The surface this binder covers is an exposed stretch of beta strand, together with the helices and loops on either side, on an AMP-binding enzyme C-terminal domain-containing protein from Eggerthellaceae. The binder is an 86-residue minibinder. All structures and binding outcomes here were computed, and none was measured.

Target sequence (possibly one domain of the protein): MMLLDEKGGASDCGEAVVRTPAMMEGYYERPDLTREVLQDGWLRTGDVFARDEQGLYYFKARVKDVIKTGGENVYASEVQAVILSHPEVQDCVVKGVPDLVWGEAVAAIVQPMKGSALSPKAIQDFCKRHLASYKKPQKIGLVDDLGRDESGKVGADRMNELFSLAES

Starting binder: GRHYYIQFNIRDKGDKKPDWVKFPVDEDPKIMGFYYDDVEVEVLEVSKNSVKVKINGKVYELKNGEIKEIELDDKRIVYAILNIRD

This is the structural model for those sequences.
């Protein structure tokens, strides 16, 4: 397994690629992944990993969950974890949405605890205290119910519905 | 049924580029509020022919089809319109 940066060069942080005969190498365990074939039998996994100095691999994100905003990479899961740490937040989802200035903007759709007086600005202020400036959501919507399915997922159609309000 | 949605255009005074934000306020997903570009909107009350909103701390009543022009500060304006569709 090898990690590729944005230019396709070897890196200690980037998208993991695996060689087809050598897919048993290390921690490969994703038979349901959609893959693209590269030269010489390498496959894109669609997962971003970091490798430490001890050679251990740490999952960072799905490639599709990396938000490219203003030339920076933002992991939707990091922003989501910060928002979920707010005591008045029941649930949230975070996604990059198209933006004419930044390429993508960080957008969050937040379900507050029932009976909470939490405002969209209060969430923005919380994010300013706990995230680097470029990682904070530029767009925040509050909804009464994210609509997670029985598996605990917000399905693709529902994600599109929720984030359509954030697209321009 | 009746469908209530609000459209916002947030722009600098004199800026000709429209940037409409549009969201439903009475059905799933029920939007309770929104924050974008230093504008905070909270939905307070949905009535038969109007919606009461708070925009950056001030309360406004939007009537169906009426364009509300709201000065945010020295440089920015919000245009808000309530649409009710049967």
């Amino acid at each position: 397994m090898m990690l590729l940066d944005e230019k396709g060069g070897a890196s200690d942080c980037g998208e993991a690629v695996v060689r087809t005969p050598a897919m048993m190498e290390g921690y490969y365990e994703r038979p349901d992944l959609t893959r693209e074939v590269l030269q010489d039998g390498w496959l894109r996994t669609g997962d971003v990993f970091a490798r430490d100095e001890q050679g251990l691999y740490y999952f960072k994100a799905r490639v599709k969950d990396v938000i490219k905003t203003g030339g920076e990479n933002v992991y939707a899961s990091e922003v989501q974890a910060v928002i979920l740490s707010h005591p008045e937040v029941q649930d949230c989802v975070v996604k990059g949405v198209p933006d004419l200035v930044w390429g993508e903007a960080v957008a969050a759709i937040v379900q507050p605890m029932k009976g909470s007086a939490l405002s969209p600005k209060a969430i923005q202020d919380f994010c300013k205290r706990h995230l680097a400036s470029y990682k904070k959501p530029q767009k925040i919507g509050l909804v009464d119910d994210l609509g997670r399915d029985e598996s605990g997922k917000v399905g693709a159609d529902r994600m599109n519905e929720l984030f359509s309000l954030a697209e321009s | 049924g009746r469908h209530y949605y609000i459209q916002f255009n947030i722009r600098d005074k004199g800026d000709k580029k429209p940037d409409w934000v549009k969201f439903p306020v009475d059905e799933d997903p029920k939007i309770m509020g929104f924050y974008y570009d230093d504008v905070e909107v909270e939905v307070l009350e949905v009535s038969k022919n109007s919606v009461k909103v708070k925009i950056n701390g001030k309360v406004y009543e939007l009537k169906n089809g009426e364009i509300k022009e709201i000065e945010l500060d020295d440089k920015r304006i919000v245009y808000a319109i309530l649409n009710i569709r049967d």

In the starting model, the binder's third strand and the loop before it ran alongside the target strand, forming backbone hydrogen bonds with target I140, L142 and D144. Binder side chains reached out to the flanking helices, around target P120 and L162. Each variant was built on the best design so far, which I'll call the reference, and compared with it.

The first replacement was D19R, at a binder loop position where the aspartate only grazed target S168. The prediction marked it as probably a better binder, and it became the reference. The arginine also just brushed S168, so direct contacts don't explain the gain. Reversing the charge may have suited the acidic target residues nearby, such as E167.

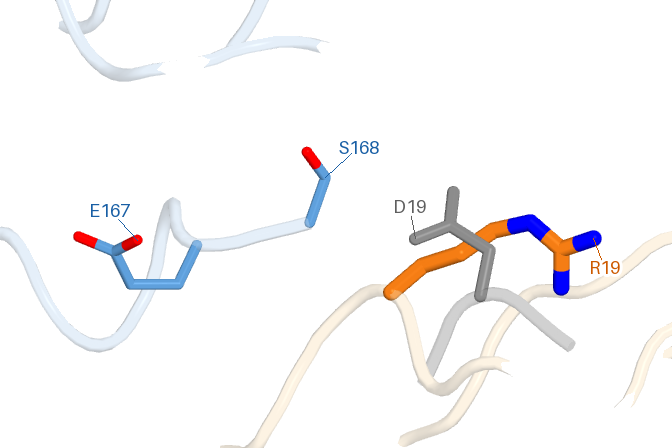
Binder D19R near target E167 and S168, with the old side chain in gray, the new one in orange and target residues in blue. The close-ups each come from a single predicted structure, whose polar contacts are dashed; the discussion ignores those that don't recur across predictions.

Y35M changed a third-strand tyrosine that lay against target P120, K121 and Q124 and shared a backbone hydrogen bond with target I140. It was likely a setback for predicted binding and was not kept. Methionine retained all of those partners. My inference is that a broad, rigid ring covers this helical patch better than a slim, flexible chain.

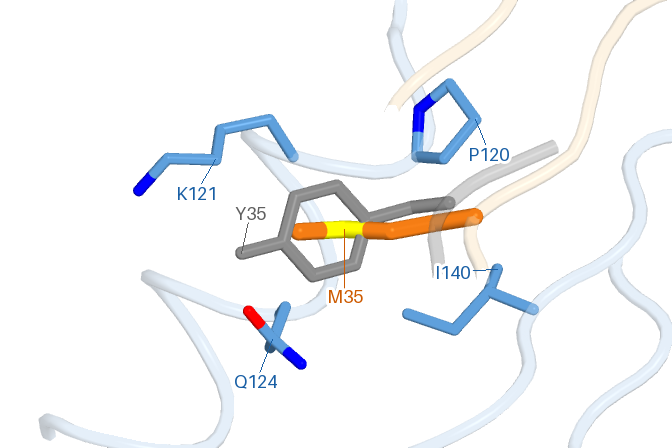
Binder Y35M with target P120, K121, Q124 and I140.

G33Y put a tyrosine in the same strand, where glycine had paired with the backbone of target L142. The calculations indicated that it strongly disfavored complex formation, so the reference stayed. The binder could no longer be placed reliably on the target. A plausible reason is that the paired strands leave no room for a large ring here.

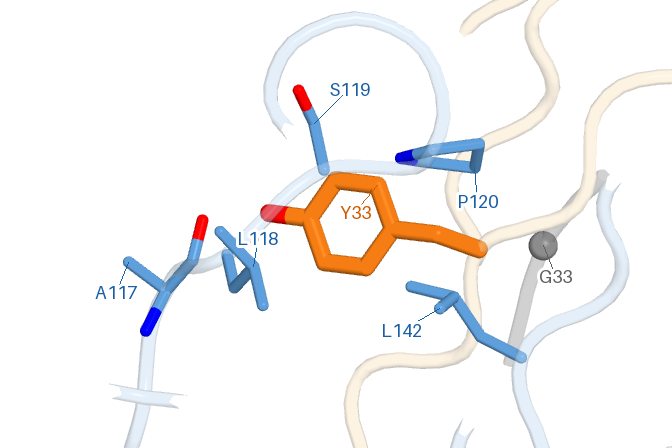
Binder G33Y overlaid on the reference pose, near target L118, S119, P120 and L142.

The next variant combined P29V with G33Y. The binder's loop proline had rested on target E161 and L162, while the glycine bonded to target L142. The expected effect on affinity was severely detrimental, and neither replacement was kept. There was no trustworthy complex to inspect. Since G33Y had done the same alone, this said little about the valine.

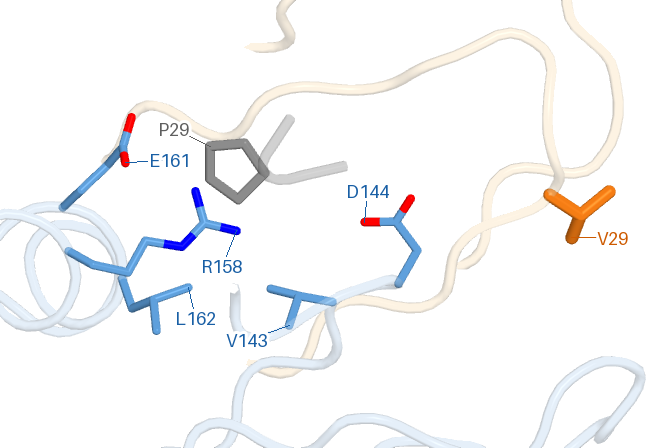
Binder P29V overlaid on the reference pose, near target R158, E161 and L162.

G33Y was also paired with Y36F, changing both the glycine opposite target L142 and a third-strand tyrosine that leaned on target K139. This was modelled as probably a much worse binder and was dropped. Again, no dependable binding arrangement emerged. Removing a hydroxyl farther along the strand apparently could not relieve the presumed crowding at binder position 33.

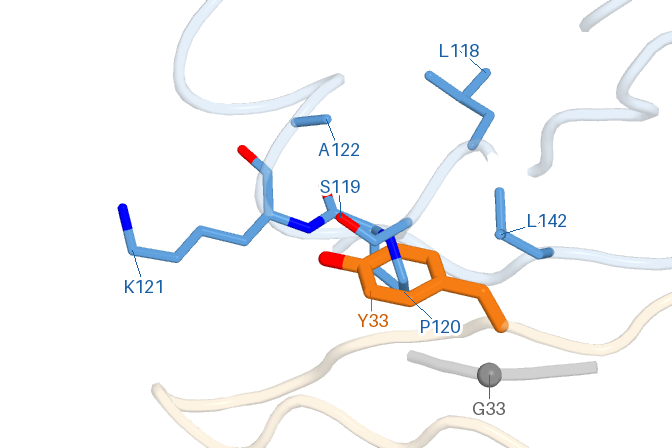
Binder G33Y overlaid on the reference pose, with target S119, P120, K121 and L142.

V21S and P29V came together. Binder V21, in the second strand, had lightly touched target L165, and P29 had contacted target E161 and L162. The models made the pair a likely setback, leaving the reference unchanged.

Serine had no consistent target contact, and the new valine kept E161 but lost L162. The neighboring loop contacts changed too. Binder D28 lost both its salt bridge to target R158 and its close approach to the like-charged target D144, gaining a backbone hydrogen bond to R158. Binder K30 exchanged its backbone pairing with D144 for a salt bridge. Reduced nonpolar packing and looser pairing could explain the result, but the blame can't be divided between the replacements.

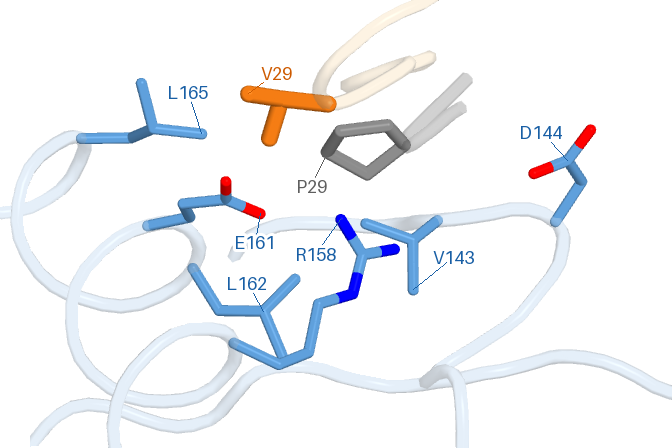
Binder P29V with target D144, R158, E161, L162 and L165.

M32S and E42P were made in a single variant. Binder M32, in the third strand, had nestled among target P112, L142, V143 and D144 and paired with the L142 backbone, while binder E42, in the fourth strand, only skimmed target S119 and P120. According to the calculations, the pair heavily disfavored complex formation, and both were discarded. No reliable pose was found. Serine would give up much of methionine's packing, and proline can disrupt a strand, so either could be responsible.

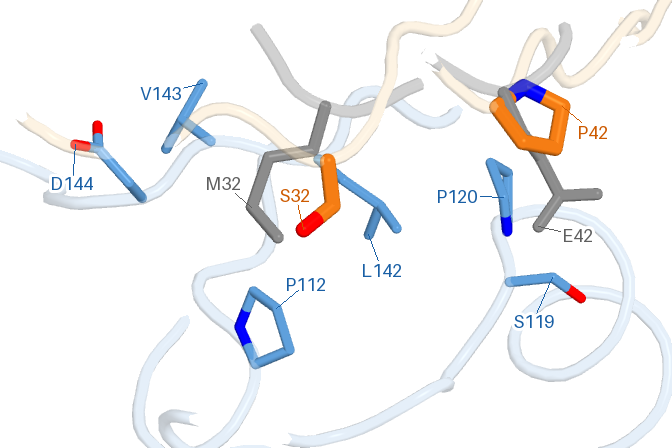
Binder M32S and E42P overlaid on the reference pose, with target P112, S119, P120, L142, V143 and D144.

D28V replaced a binder loop aspartate with mixed surroundings: it formed a salt bridge with target R158 but sat close to the acidic target D144 and D145. The expected effect on affinity was detrimental, and the variant was set aside. Valine found no lasting partner, and binder F23 lost its packing against target L165. Those losses probably outweighed any relief from charge repulsion.

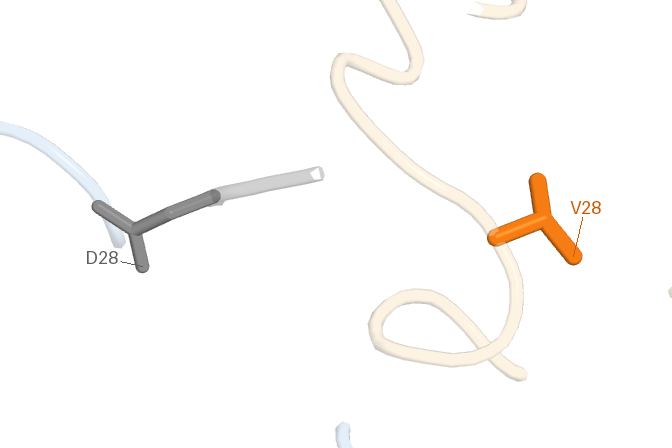
Binder D28V, with the old binder overlaid on the new pose and no target residue close enough to draw.

P29V was then tested alone, replacing the proline that sat against target E161 and L162. It was predicted to be probably a far worse binder, so proline stayed. The complex was too uncertain to read contacts from. Proline likely both packs against the helix and holds the loop in shape. Why the same replacement did less damage alongside V21S is unclear.

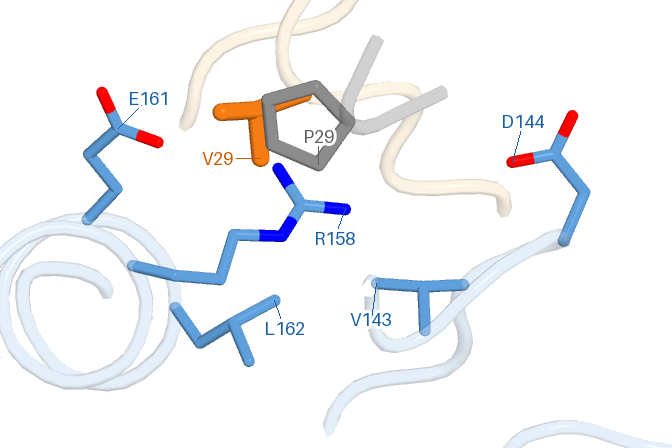
Binder P29V with target V143, D144, R158, E161 and L162.

P24N replaced a second-strand proline that had no regular contact with the target. It was likely a wash for computed binding and was not carried forward. Asparagine made no persistent contact either, as one would expect of a position outside the interface.

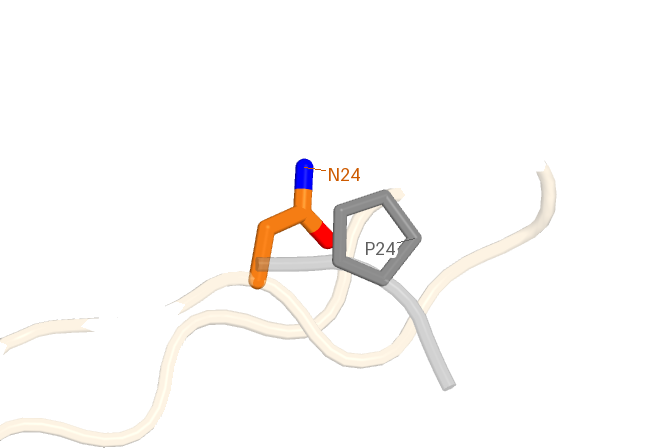
Binder P24N, with no target residue near enough to be shown.

G33Y and Y35M were combined next, altering the glycine bonded to target L142 and the tyrosine that touched target P120, K121, Q124 and I140. The calculations indicated that the pair strongly disfavored the complex, and the reference held. No credible placement resulted. If tyrosine at binder position 33 causes crowding, a slimmer residue at 35 evidently did not make room for it.

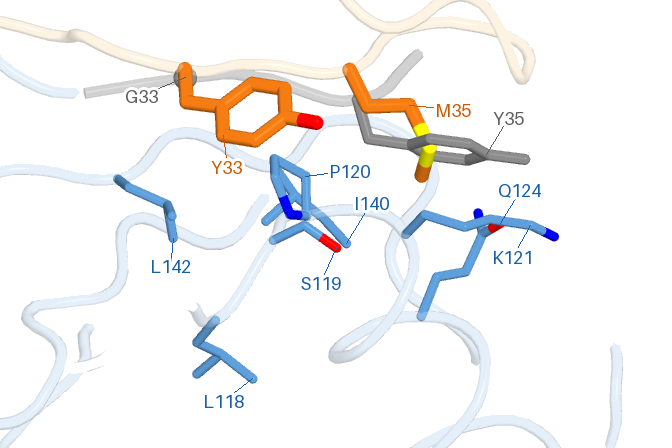
Binder G33Y and Y35M with target P120, K121, Q124, I140 and L142.

Y36F on its own removed the hydroxyl from the binder tyrosine lying against target K139. No real effect on affinity was expected from the model, and the reference kept tyrosine. Phenylalanine still contacted K139, suggesting that this contact relies on nonpolar packing along the lysine and gains little from the hydroxyl.

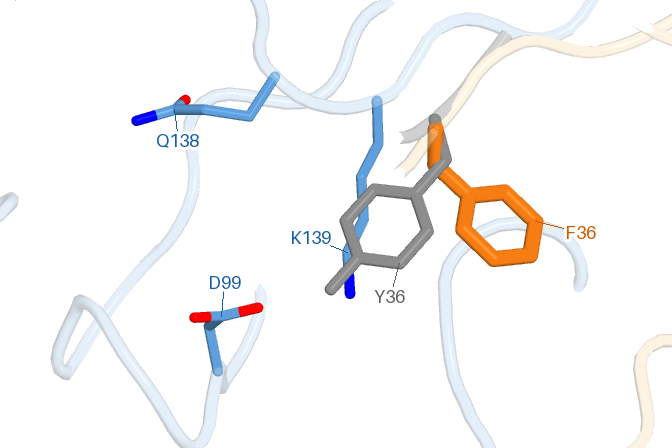
Binder Y36F with target D99, Q138 and K139.

Another variant joined Y36I with Y79N. Binder Y36 had rested on target K139, whereas Y79, in the eighth strand, had no sustained target contact. The prediction was for probably a much better binder, and this became the reference, with D19R retained.

Isoleucine still met K139, and N79 gained no target partner, so the contacts don't account for so large a gain. Beta-branched isoleucine favors strand geometry and may have steadied the pairing strand, while Y79N could have acted through the binder's fold. Neither was tested alone, so the credit belongs to the pair.

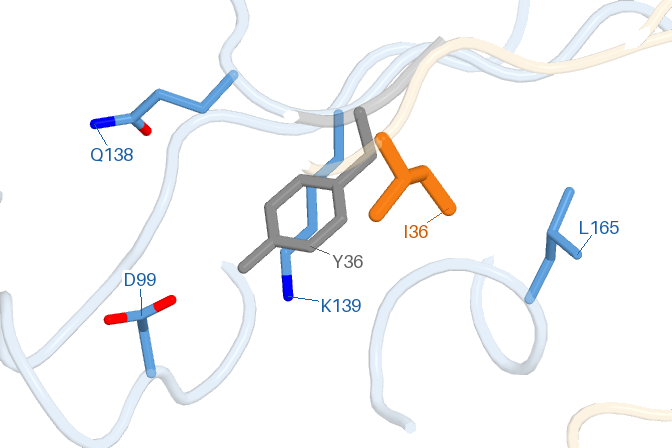
Binder Y36I with target D99, Q138, K139 and L165.

Y35M and I36F were applied to that reference, where binder Y35 covered target P120, K121 and Q124 and I36 touched target K139. The pair was likely a setback for predicted binding and was not adopted. Those contacts survived, as did the backbone bond to target I140. F36 also reached target A166, but binder F34 lost its contact with target L165. Because Y35M had already been unfavorable alone, the phenylalanine's share is uncertain.

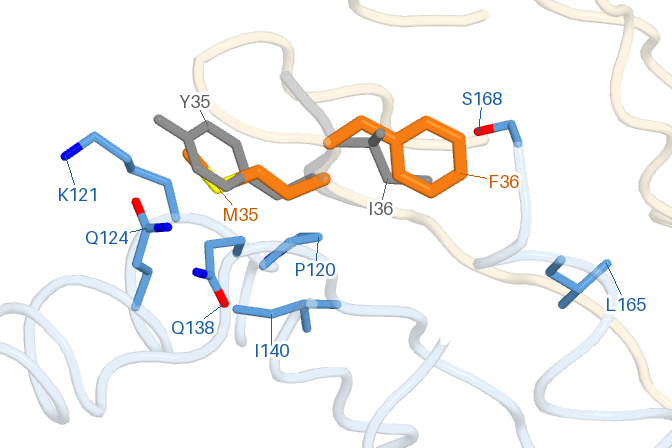
Binder Y35M and I36F with target P120, K121, Q124, I140 and L165.

P29V and G33Y were tried together on the updated reference, again replacing the proline against target E161 and L162 and the glycine paired with target L142. The computed effect on affinity was severely detrimental, and the variant was dropped. The binder had no convincing docked position, suggesting that gains elsewhere could not offset disruption of this segment.

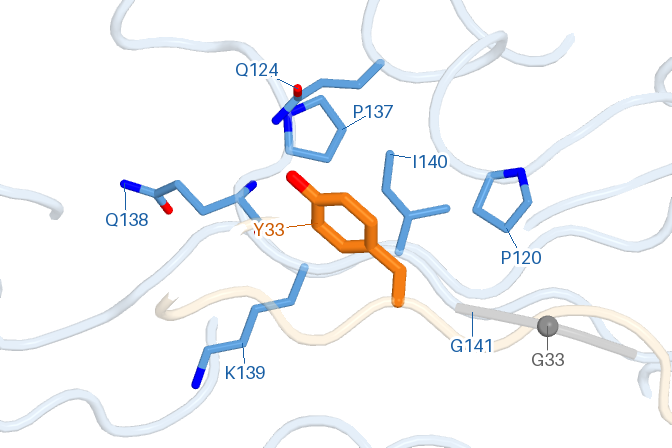
Binder G33Y overlaid on the reference pose, near target P120, Q124, K139, I140 and G141.

The best design overall carried D19R, Y36I and Y79N. It was predicted to bind far better than the start, and its interface was modelled with confidence.

Final binder: GRHYYIQFNIRDKGDKKPRWVKFPVDEDPKIMGFYIDDVEVEVLEVSKNSVKVKINGKVYELKNGEIKEIELDDKRIVNAILNIRD

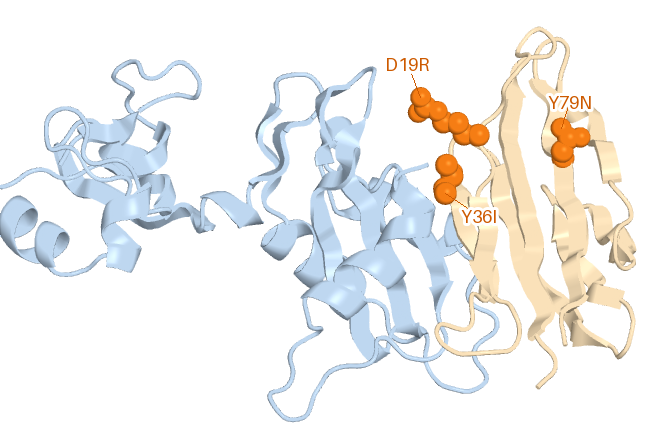
The whole final complex, with the target in pale blue, the binder in pale orange and side chains that differ from the start as orange spheres.

For this target, the predictions favor a binder that pairs backbone to backbone with target D144, L142 and I140, here through binder K30, M32, G33 and Y35. Around that pairing, they favor proline at binder position 29, an acidic residue at 28 facing target R158, glycine at 33 and an aromatic ring at 35 over target P120, K121 and Q124. A long nonpolar side chain at 32 probably matters too. In the final model, binder V21, F23 and F34 clustered on target L165, and binder E40 hydrogen-bonded to target S119 and the K121 backbone.

The models also favor arginine over aspartate at binder position 19, and isoleucine at 36, against target K139, when accompanied by binder N79. They argue against a bulky residue at 33, valine at 28 or 29, methionine at 35, and serine at 32 combined with proline at 42.